Reading a nanobody interface on ApaG, step by step

The target is ApaG, a small protein from Portibacter, or possibly one domain of it. The binder is a 121-residue nanobody, numbered sequentially rather than by an antibody scheme. All structures and binding effects here are inferred by computation, not observed.

Target sequence: MSRFLIPDIVVKPKARYEQMHSFPHLSKFVHSYHIKIENQSEMVVQLISRHWFIVNGFGEVREVEGVGVIGKQPVIGPGEFYEYDSWSPINTEIGKMYGSFTMLNVGENQIFEVEVPEFKLNADHIAN

Starting nanobody: QVQLQESGGGLVQPGGSLRLSCAASGRIFGNYLWSWFRQAPGKEREFVAVAVFDEGKTFYADSVQGRFTVSRDDAKNTVYLQMNSLKPEDTAVYYCAINNPGGLHEPYTYWGQGTQVTVSA

Predicted complex (target, then binder):
């Protein structure tokens, strides 16, 4: 087990405040986010599940865990990437999001975790 | 609840061909991976090929690339491994596997019993 290589997977998140879907008077601040998952290894991998930590401006943490992303468990070949968009509402003007993906190294039949770097969820009128 | 049975193994001369079959019984889940692995005596089990047929994606180990091909027969719920230009180094027990990515942290892998392939003069 410990002698198997862990695939080099790079995750690049980017968020955008969605003014048209937000209702500040109801404390609803919606962000879209774009995730790019690059397989920089020589191995075939599959995304199994996601685990998100969404932190509001009060420091309250909401966890979201689910199978796949946007209803899919993509297989990503060597040197390939997978991209998707999703949405995250928070109840404050400022927040952040971080988490991980559980993935399968198909050739080694071994699961592993990939961290998603923290990214901000700040409404447009707030300095990033 | 998936049971897999490999067949089609046997003795073949170098340069010959064999087609292995992997018949699945039981309920087949959607976006699952069909894989072939092999294990030679005294060696660890190694990856041979994987297919995600519904996505049109297949990947092969370098040692078999260009010689082996994975295909399926939807009507028979059966996956095949066509092995051409066989070499003595291909001698091994070949296993079919299905990976079902069902749980959050625990993809399920179902394995067949294996079929022996022997390549010798």
């Amino acid at each position: 087990m410990s002698r198997f290589l862990i695939p080099d997977i790079v995750v690049k998140p980017k968020a955008r405040y969605e003014q048209m879907h937000s209702f500040p008077h109801l404390s609803k601040f919606v962000h879209s986010y774009h995730i790019k998952i690059e397989n920089q290894s020589e191995m075939v991998v599959q995304l199994i599940s996601r685990h998100w930590f969404i932190v509001n401006g009060f420091g309250e943490v909401r966890e979201v865990e689910g199978v796949g992303v946007i209803g899919k468990q993509p297989v990503i070949g060597p040197g390939e990437f997978y991209e998707y968009d999703s949405w995250s509402p928070i109840n404050t003007e400022i927040g952040k999001m971080y988490g991980s993906f559980t993935m399968l190294n198909v050739g080694e039949n071994q699961i592993f975790e990939v961290e998603v770097p923290e990214f901000k969820l700040n409404a447009d009128h707030i300095a990033n | 609840q998936v049971q897999l049975q490999e067949s089609g193994g046997g003795l073949v001369q170098p340069g010959g061909s064999l087609r292995l079959s992997c018949a699945a019984s039981g309920r087949i889940f959607g976006n699952y991976l069909w894989s072939w692995f092999r294990q030679a005596p005294g060696k660890e089990r190694e990856f041979v090929a994987v297919a995600v047929f519904d996505e049109g994606k297949t990947f092969y180990a370098d040692s078999v690339q260009g010689r082996f091909t994975v295909s399926r027969d939807d009507a028979k719920n059966t996956v095949y491994l066509q092995m051409n230009s066989l070499k003595p180094e291909d001698t091994a027990v070949y296993y079919c596997a299905i990976n079902n990515p069902g749980g959050l942290h625990e993809p399920y892998t179902y394995w067949g019993q294996g079929t022996q392939v022997t390549v010798s003069a």

The site spans several strands, neighbouring loops and a short helical stretch. The nanobody's CDR2 lies over target V44 and the loop from V75 to P78. Its CDR3 reaches across the strands bearing target S49, E65, T102 and I111, while CDR1, CDR2 and the framework gather around target V106 and G107. Each step modifies the best design so far, called the incumbent.

Step 1. Under L33Y and P101R, predicted affinity for the target goes down. Binder L33, in CDR1, rests against target Q46 and V106, while P101, in CDR3, touches target Q73 and hydrogen-bonds to it through the backbone. The variant has no reliable pose. Both new side chains are larger, and arginine gives up proline's backbone restraint, so either could be responsible. The starting design stays.

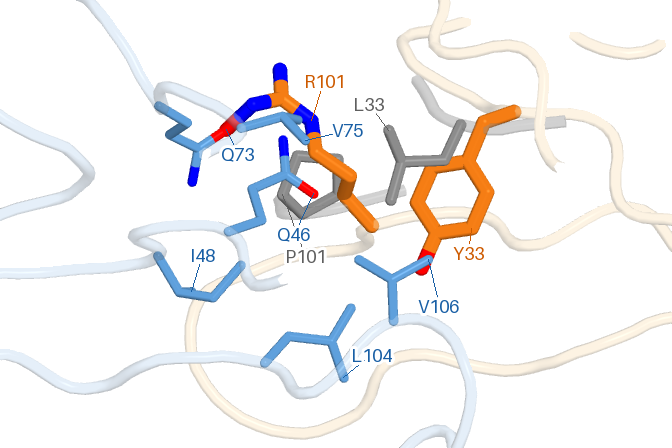
L33Y and P101R near target Q46, Q73 and V106, with old side chains gray, new ones orange and target residues blue. Each close-up shows one of several predicted models, with close polar atoms joined by dashes; only those that persist from model to model count as bonds in the text.

Step 2. Here F59V with G103E lowers predicted binding. The ring of binder F59, in CDR2, covers target V44, G77 and P78, a span valine may be too short to match. G103E puts a charge where CDR3 grazes the nonpolar target residues I48 and V67. The variant cannot be placed confidently, and the pair is dropped.

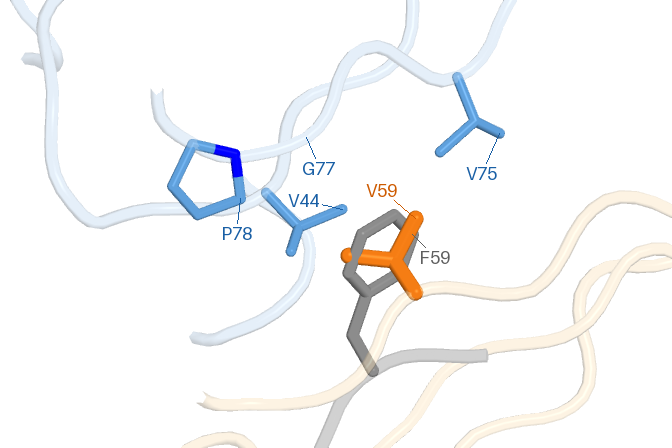
F59V beside target V44, V75, G77 and P78.

Step 3. S35W and F59L are a probable impairment to binding. Binder S35 only brushes target V106, and tryptophan may need more room than it has there. Leucine keeps position 59 hydrophobic but lacks the flat face that lay against target G77 and P78. No dependable pose tests either idea, and the incumbent remains.

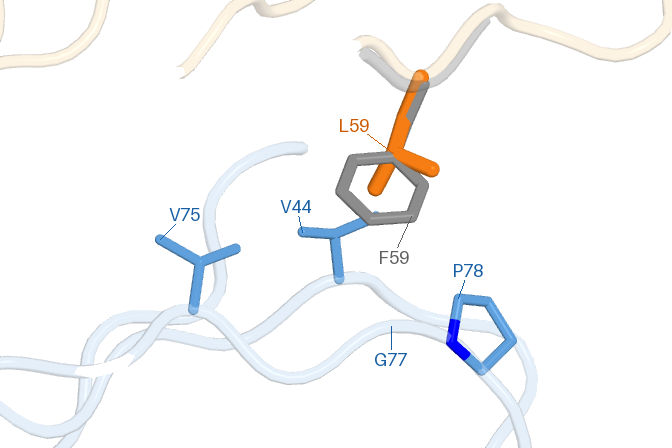
F59L, laid onto the earlier pose, with target V44, V75, G77 and P78.

Step 4. The expected effect of L33K and E55A on affinity is detrimental. Lysine brings a charge to the binder position beside nonpolar target V106. Binder E55, in CDR2, has only glancing contact with target Q73 and V75, which makes L33K the likelier cause, although the pose is too uncertain to tell. Neither is kept.

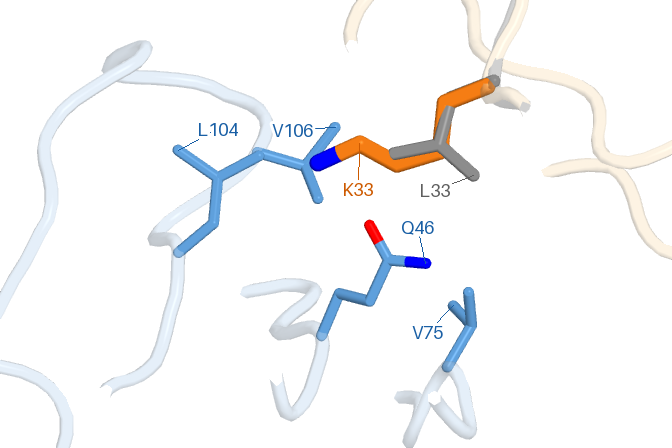
L33K, laid onto the earlier pose, with target Q46, V75, L104 and V106.

Step 5. Under G102W and L104Y, modelled affinity holds about steady. Binder G102 skims target V67, and the tryptophan finds no lasting contact. The tyrosine still lies against target S49, G66 and V67, but lacks the leucine's contact with E65 and its backbone hydrogen bond to S49. This part of CDR3 apparently accommodates bulk without profiting from it, so the incumbent stands.

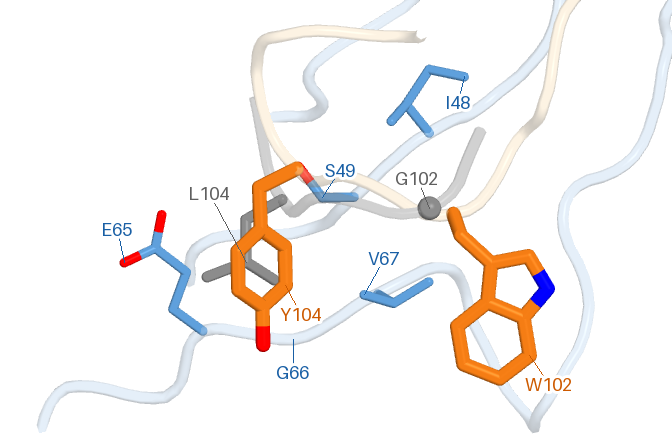
G102W and L104Y with target I48, S49, E65, G66 and V67.

Step 6. Here L33T with P101L lowers computed binding and is set aside. Threonine is shorter and more polar than the leucine that reaches target Q46 and V106. Leucine at binder position 101 stays nonpolar but frees the backbone that bonds to target Q73. Both are plausible reasons, with no trustworthy pose to choose between them.

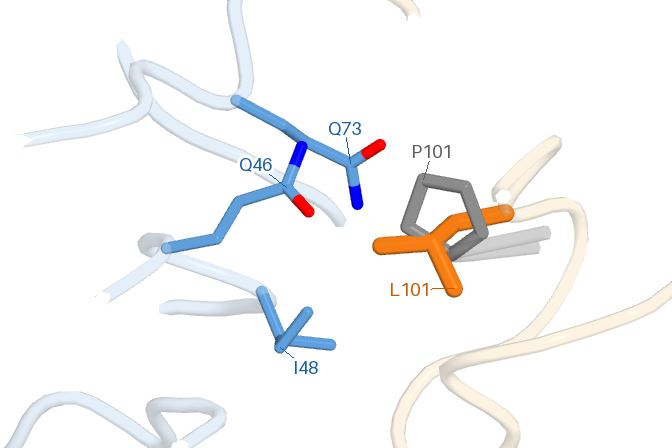
P101L near target Q46, I48 and Q73.

Step 7. P101S and T109S probably impair binding. Serine could in principle preserve the hydrogen bond from binder T109 to target N109, but it cannot stiffen CDR3 beside target Q73 as proline does. The pose becomes uncertain. Large and small substitutes for P101 have now fared alike, suggesting that its ring matters, though it has never been replaced alone. The incumbent stays.

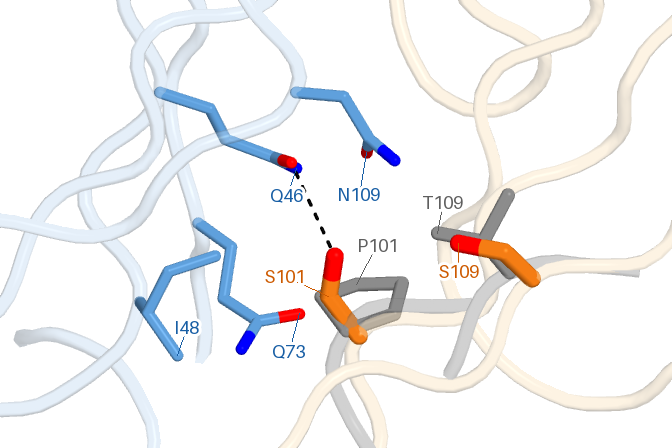
P101S and T109S with target Q46, I48, Q73 and N109.

Step 8. The predicted effect of D54F and K57R on affinity is strongly beneficial. Binder R57 keeps the lysine's hydrogen bond to the backbone of target V75 and adds a salt bridge to target E80, plausibly because its broad guanidinium group can serve both partners. Binder D54 had no stable contact, whereas F54 lightly meets target Q46, Q73 and V75. The unchanged binder E55 also gains a hydrogen bond to the V75 backbone. The credit cannot be divided, and both replacements enter the new incumbent.

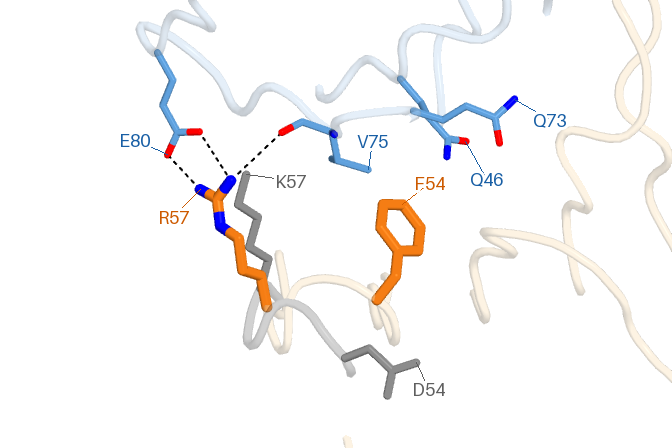
D54F and K57R with target Q46, Q73, V75 and E80.

Step 9. Under V52F and E55Y, predicted affinity goes down sharply. Binder V52 sits against target V75, where a phenylalanine may be too large. E55Y removes the carboxylate that has just begun bonding to the same residue's backbone. No convincing pose emerges, and the step 8 design is retained.

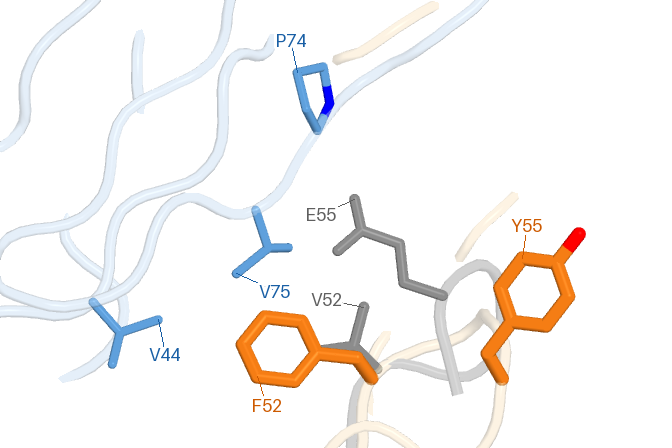
V52F and E55Y, laid onto the earlier pose, with target V44, P74 and V75.

Step 10. Here F59V with L104D greatly lowers modelled binding. Binder F59 now touches target V75 as well as V44, G77 and P78, so shrinking it puts a broad patch at risk. Aspartate at binder position 104 would swap a nonpolar contact with target V67 for a negative charge near target E65. The binding mode is unresolved, and both are discarded.

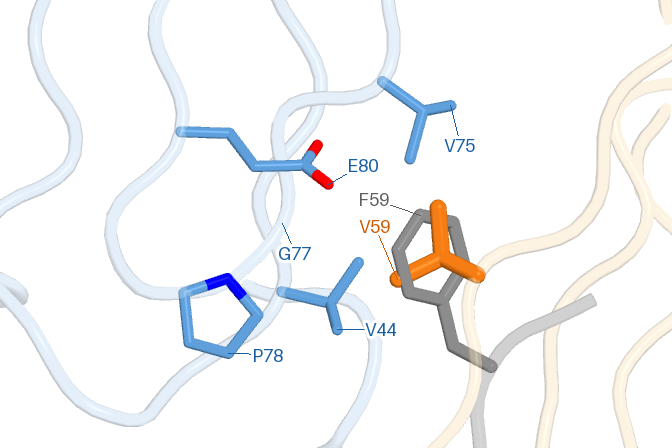
F59V with target V44, V75, G77, P78 and E80.

Step 11. V50I and G103K are a probable impairment to binding. Binder I50, in CDR2, keeps the contact with target V106 and also reaches V44, while K103, like the glycine, only grazes target I48 and V67. The losses appear in CDR1: binder N31 gives up hydrogen bonds to target Q46 and Q73, and L33 trades target Q46 for V75. A local gain seems to be outweighed by a shift elsewhere, so the incumbent holds.

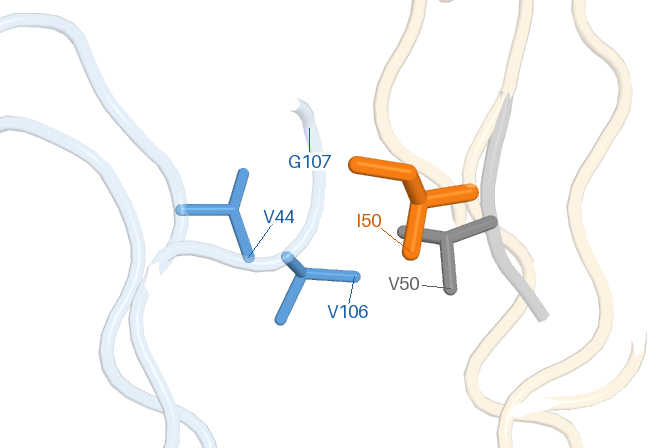
V50I with target V44, V106 and G107.

Step 12. The computed effect of F54Y and F59M on affinity is strongly detrimental. F54Y only adds a hydroxyl to a binder residue in light contact with the target. F59M exchanges the rigid ring over target V44, V75, G77 and P78 for a flexible chain. That looks the larger disturbance, but no reliable pose confirms it. Neither carries forward.

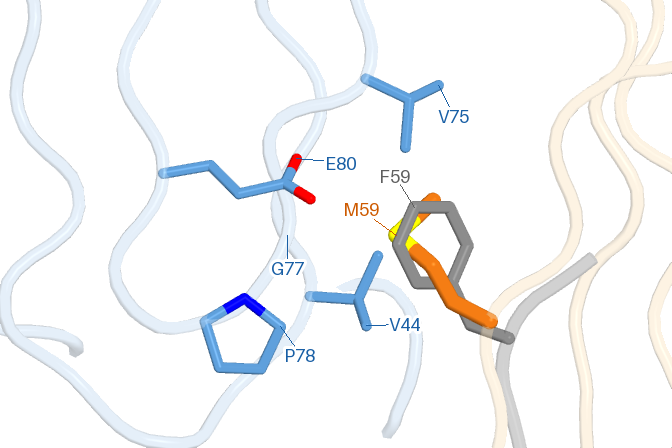
F59M with target V44, V75, G77, P78 and E80.

Step 13. Under L33R and L104F, expected affinity falls steeply, and the incumbent is kept. The variant has no well-defined placement. A similar ring at binder position 104, facing target S49, G66 and V67, was tolerated in step 5. Suspicion therefore leans toward L33R, which puts a long, charged side chain where leucine fitted against target Q46 and V106.

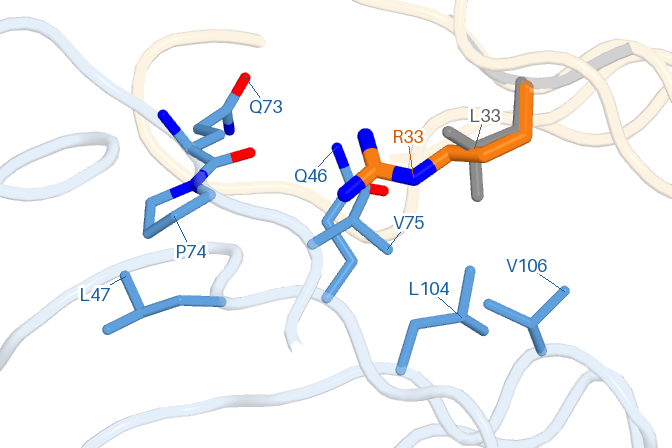
L33R, laid onto the earlier pose, with target Q46, V75, L104 and V106.

Step 14. Here R57N with L104Y sharply lowers predicted binding. Asparagine is short and neutral, so it cannot form the salt bridge to target E80 and may not reach the V75 backbone. Since L104Y was tolerated earlier, R57N is the likelier cause, although the background differs and this pose is uncertain. The pair is dropped.

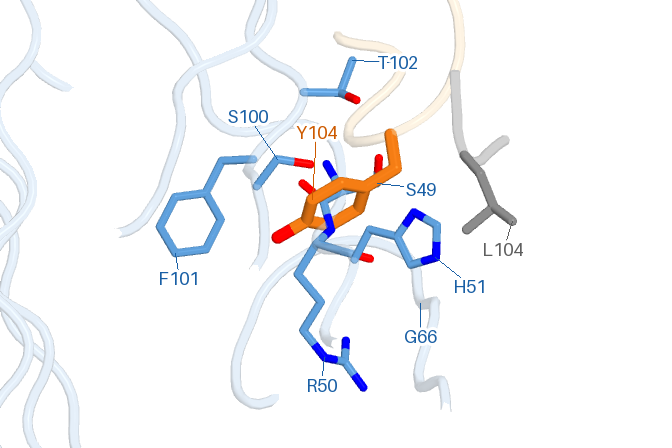
L104Y, laid onto the earlier pose, with target S49, R50, H51, G66 and T102.

Step 15. F59K and N99D probably impair binding severely. Lysine replaces the binder's aromatic cover for target V44, V75, G77 and P78 with a charged chain. Binder N99, in CDR3, leans on target L104, a poor neighbour for a carboxylate. Both may bury charge against nonpolar surface, though no credible pose shows it. The incumbent is unchanged.

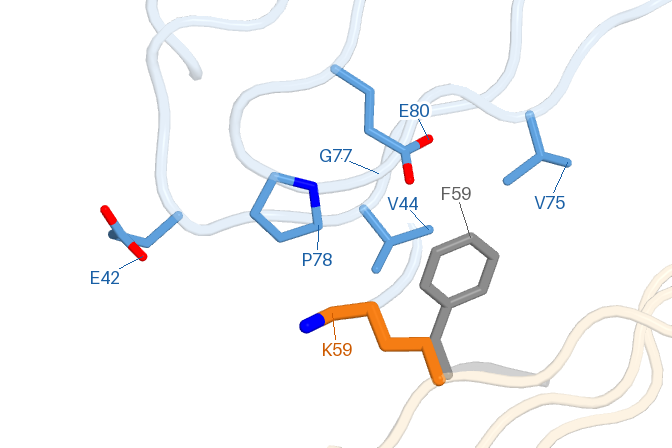
F59K, laid onto the earlier pose, with target V44, V75, G77, P78 and E80.

Step 16. The predicted effect of W34V and P107V on affinity is strongly beneficial. Binder V107 keeps the proline's contact with target I111 and also reaches target I48, which binder P101 now meets too. A branched nonpolar side chain suits these isoleucines, and removing the proline may let CDR3 settle closer. Binder position 34, in CDR1, has no consistent target contact before or after, so the contacts do not explain any share it has in the gain. Both replacements join the incumbent.

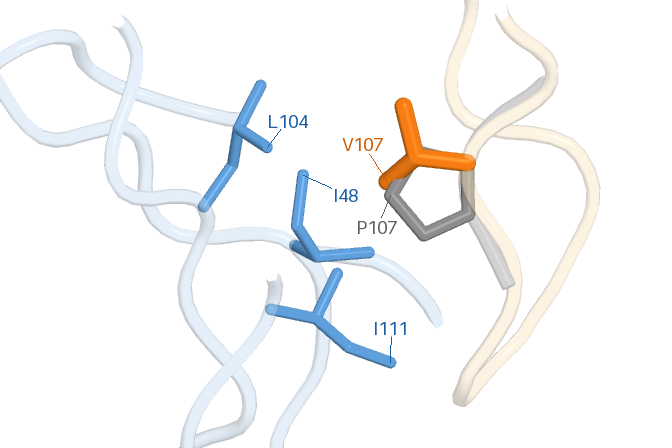
P107V with target I48, L104 and I111.

Step 17. Under E55I and P101Y, modelled affinity drops sharply. An isoleucine side chain cannot make binder E55's hydrogen bond to the target V75 backbone. Tyrosine removes the proline's restraint and may crowd target I48 and Q73, which P101 touches. The pose is again unreliable, and the pair is rejected.

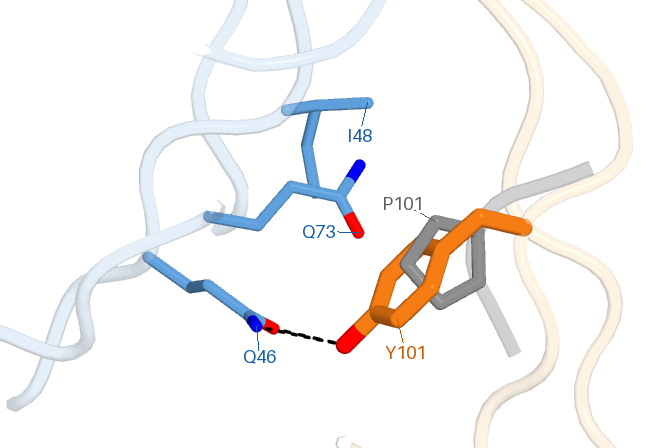
P101Y near target Q46, I48 and Q73.

The best design overall comes from step 16 and carries W34V, D54F, K57R and P107V. It is predicted to bind far better than the start, with a confidently modelled interface.

Final nanobody: QVQLQESGGGLVQPGGSLRLSCAASGRIFGNYLVSWFRQAPGKEREFVAVAVFFEGRTFYADSVQGRFTVSRDDAKNTVYLQMNSLKPEDTAVYYCAINNPGGLHEVYTYWGQGTQVTVSA

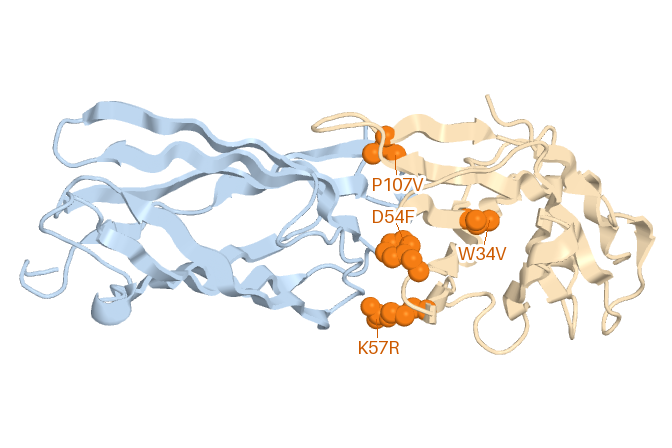
The final complex, with the target pale blue, the binder pale orange and side chains that differ from the start as orange spheres.

What does ApaG want from a binder? Because replacements came in pairs, preferences at single positions remain inferences. In CDR2, the predictions favor an aromatic F59 over target V44, V75, G77 and P78, and a compact V52 against V75. They favor E55 and R57 bonding to the V75 backbone, with the arginine also reaching target E80, and F54 alongside.

Across the strands, they favor compact nonpolar side chains: binder P101 and V107 at target I48, V107 at I111, and binder L104 at V67, where tyrosine brings no evident gain. Polar anchors complete the modelled interface, with binder N31 bonding to target Q46 and Q73, H105 to target E65 and T102, and N99 and T109 to target N109. Binder L33 and V50 enclose target V106, and the framework's F37 and F47 cover G107.

The predictions argue against replacing binder L33, F59 or P101, since every variant that did so fared worse. They also discourage putting charge against the nonpolar patches, removing the polar side chains that hold the V75 loop, and adding bulk at the expense of existing hydrogen bonds.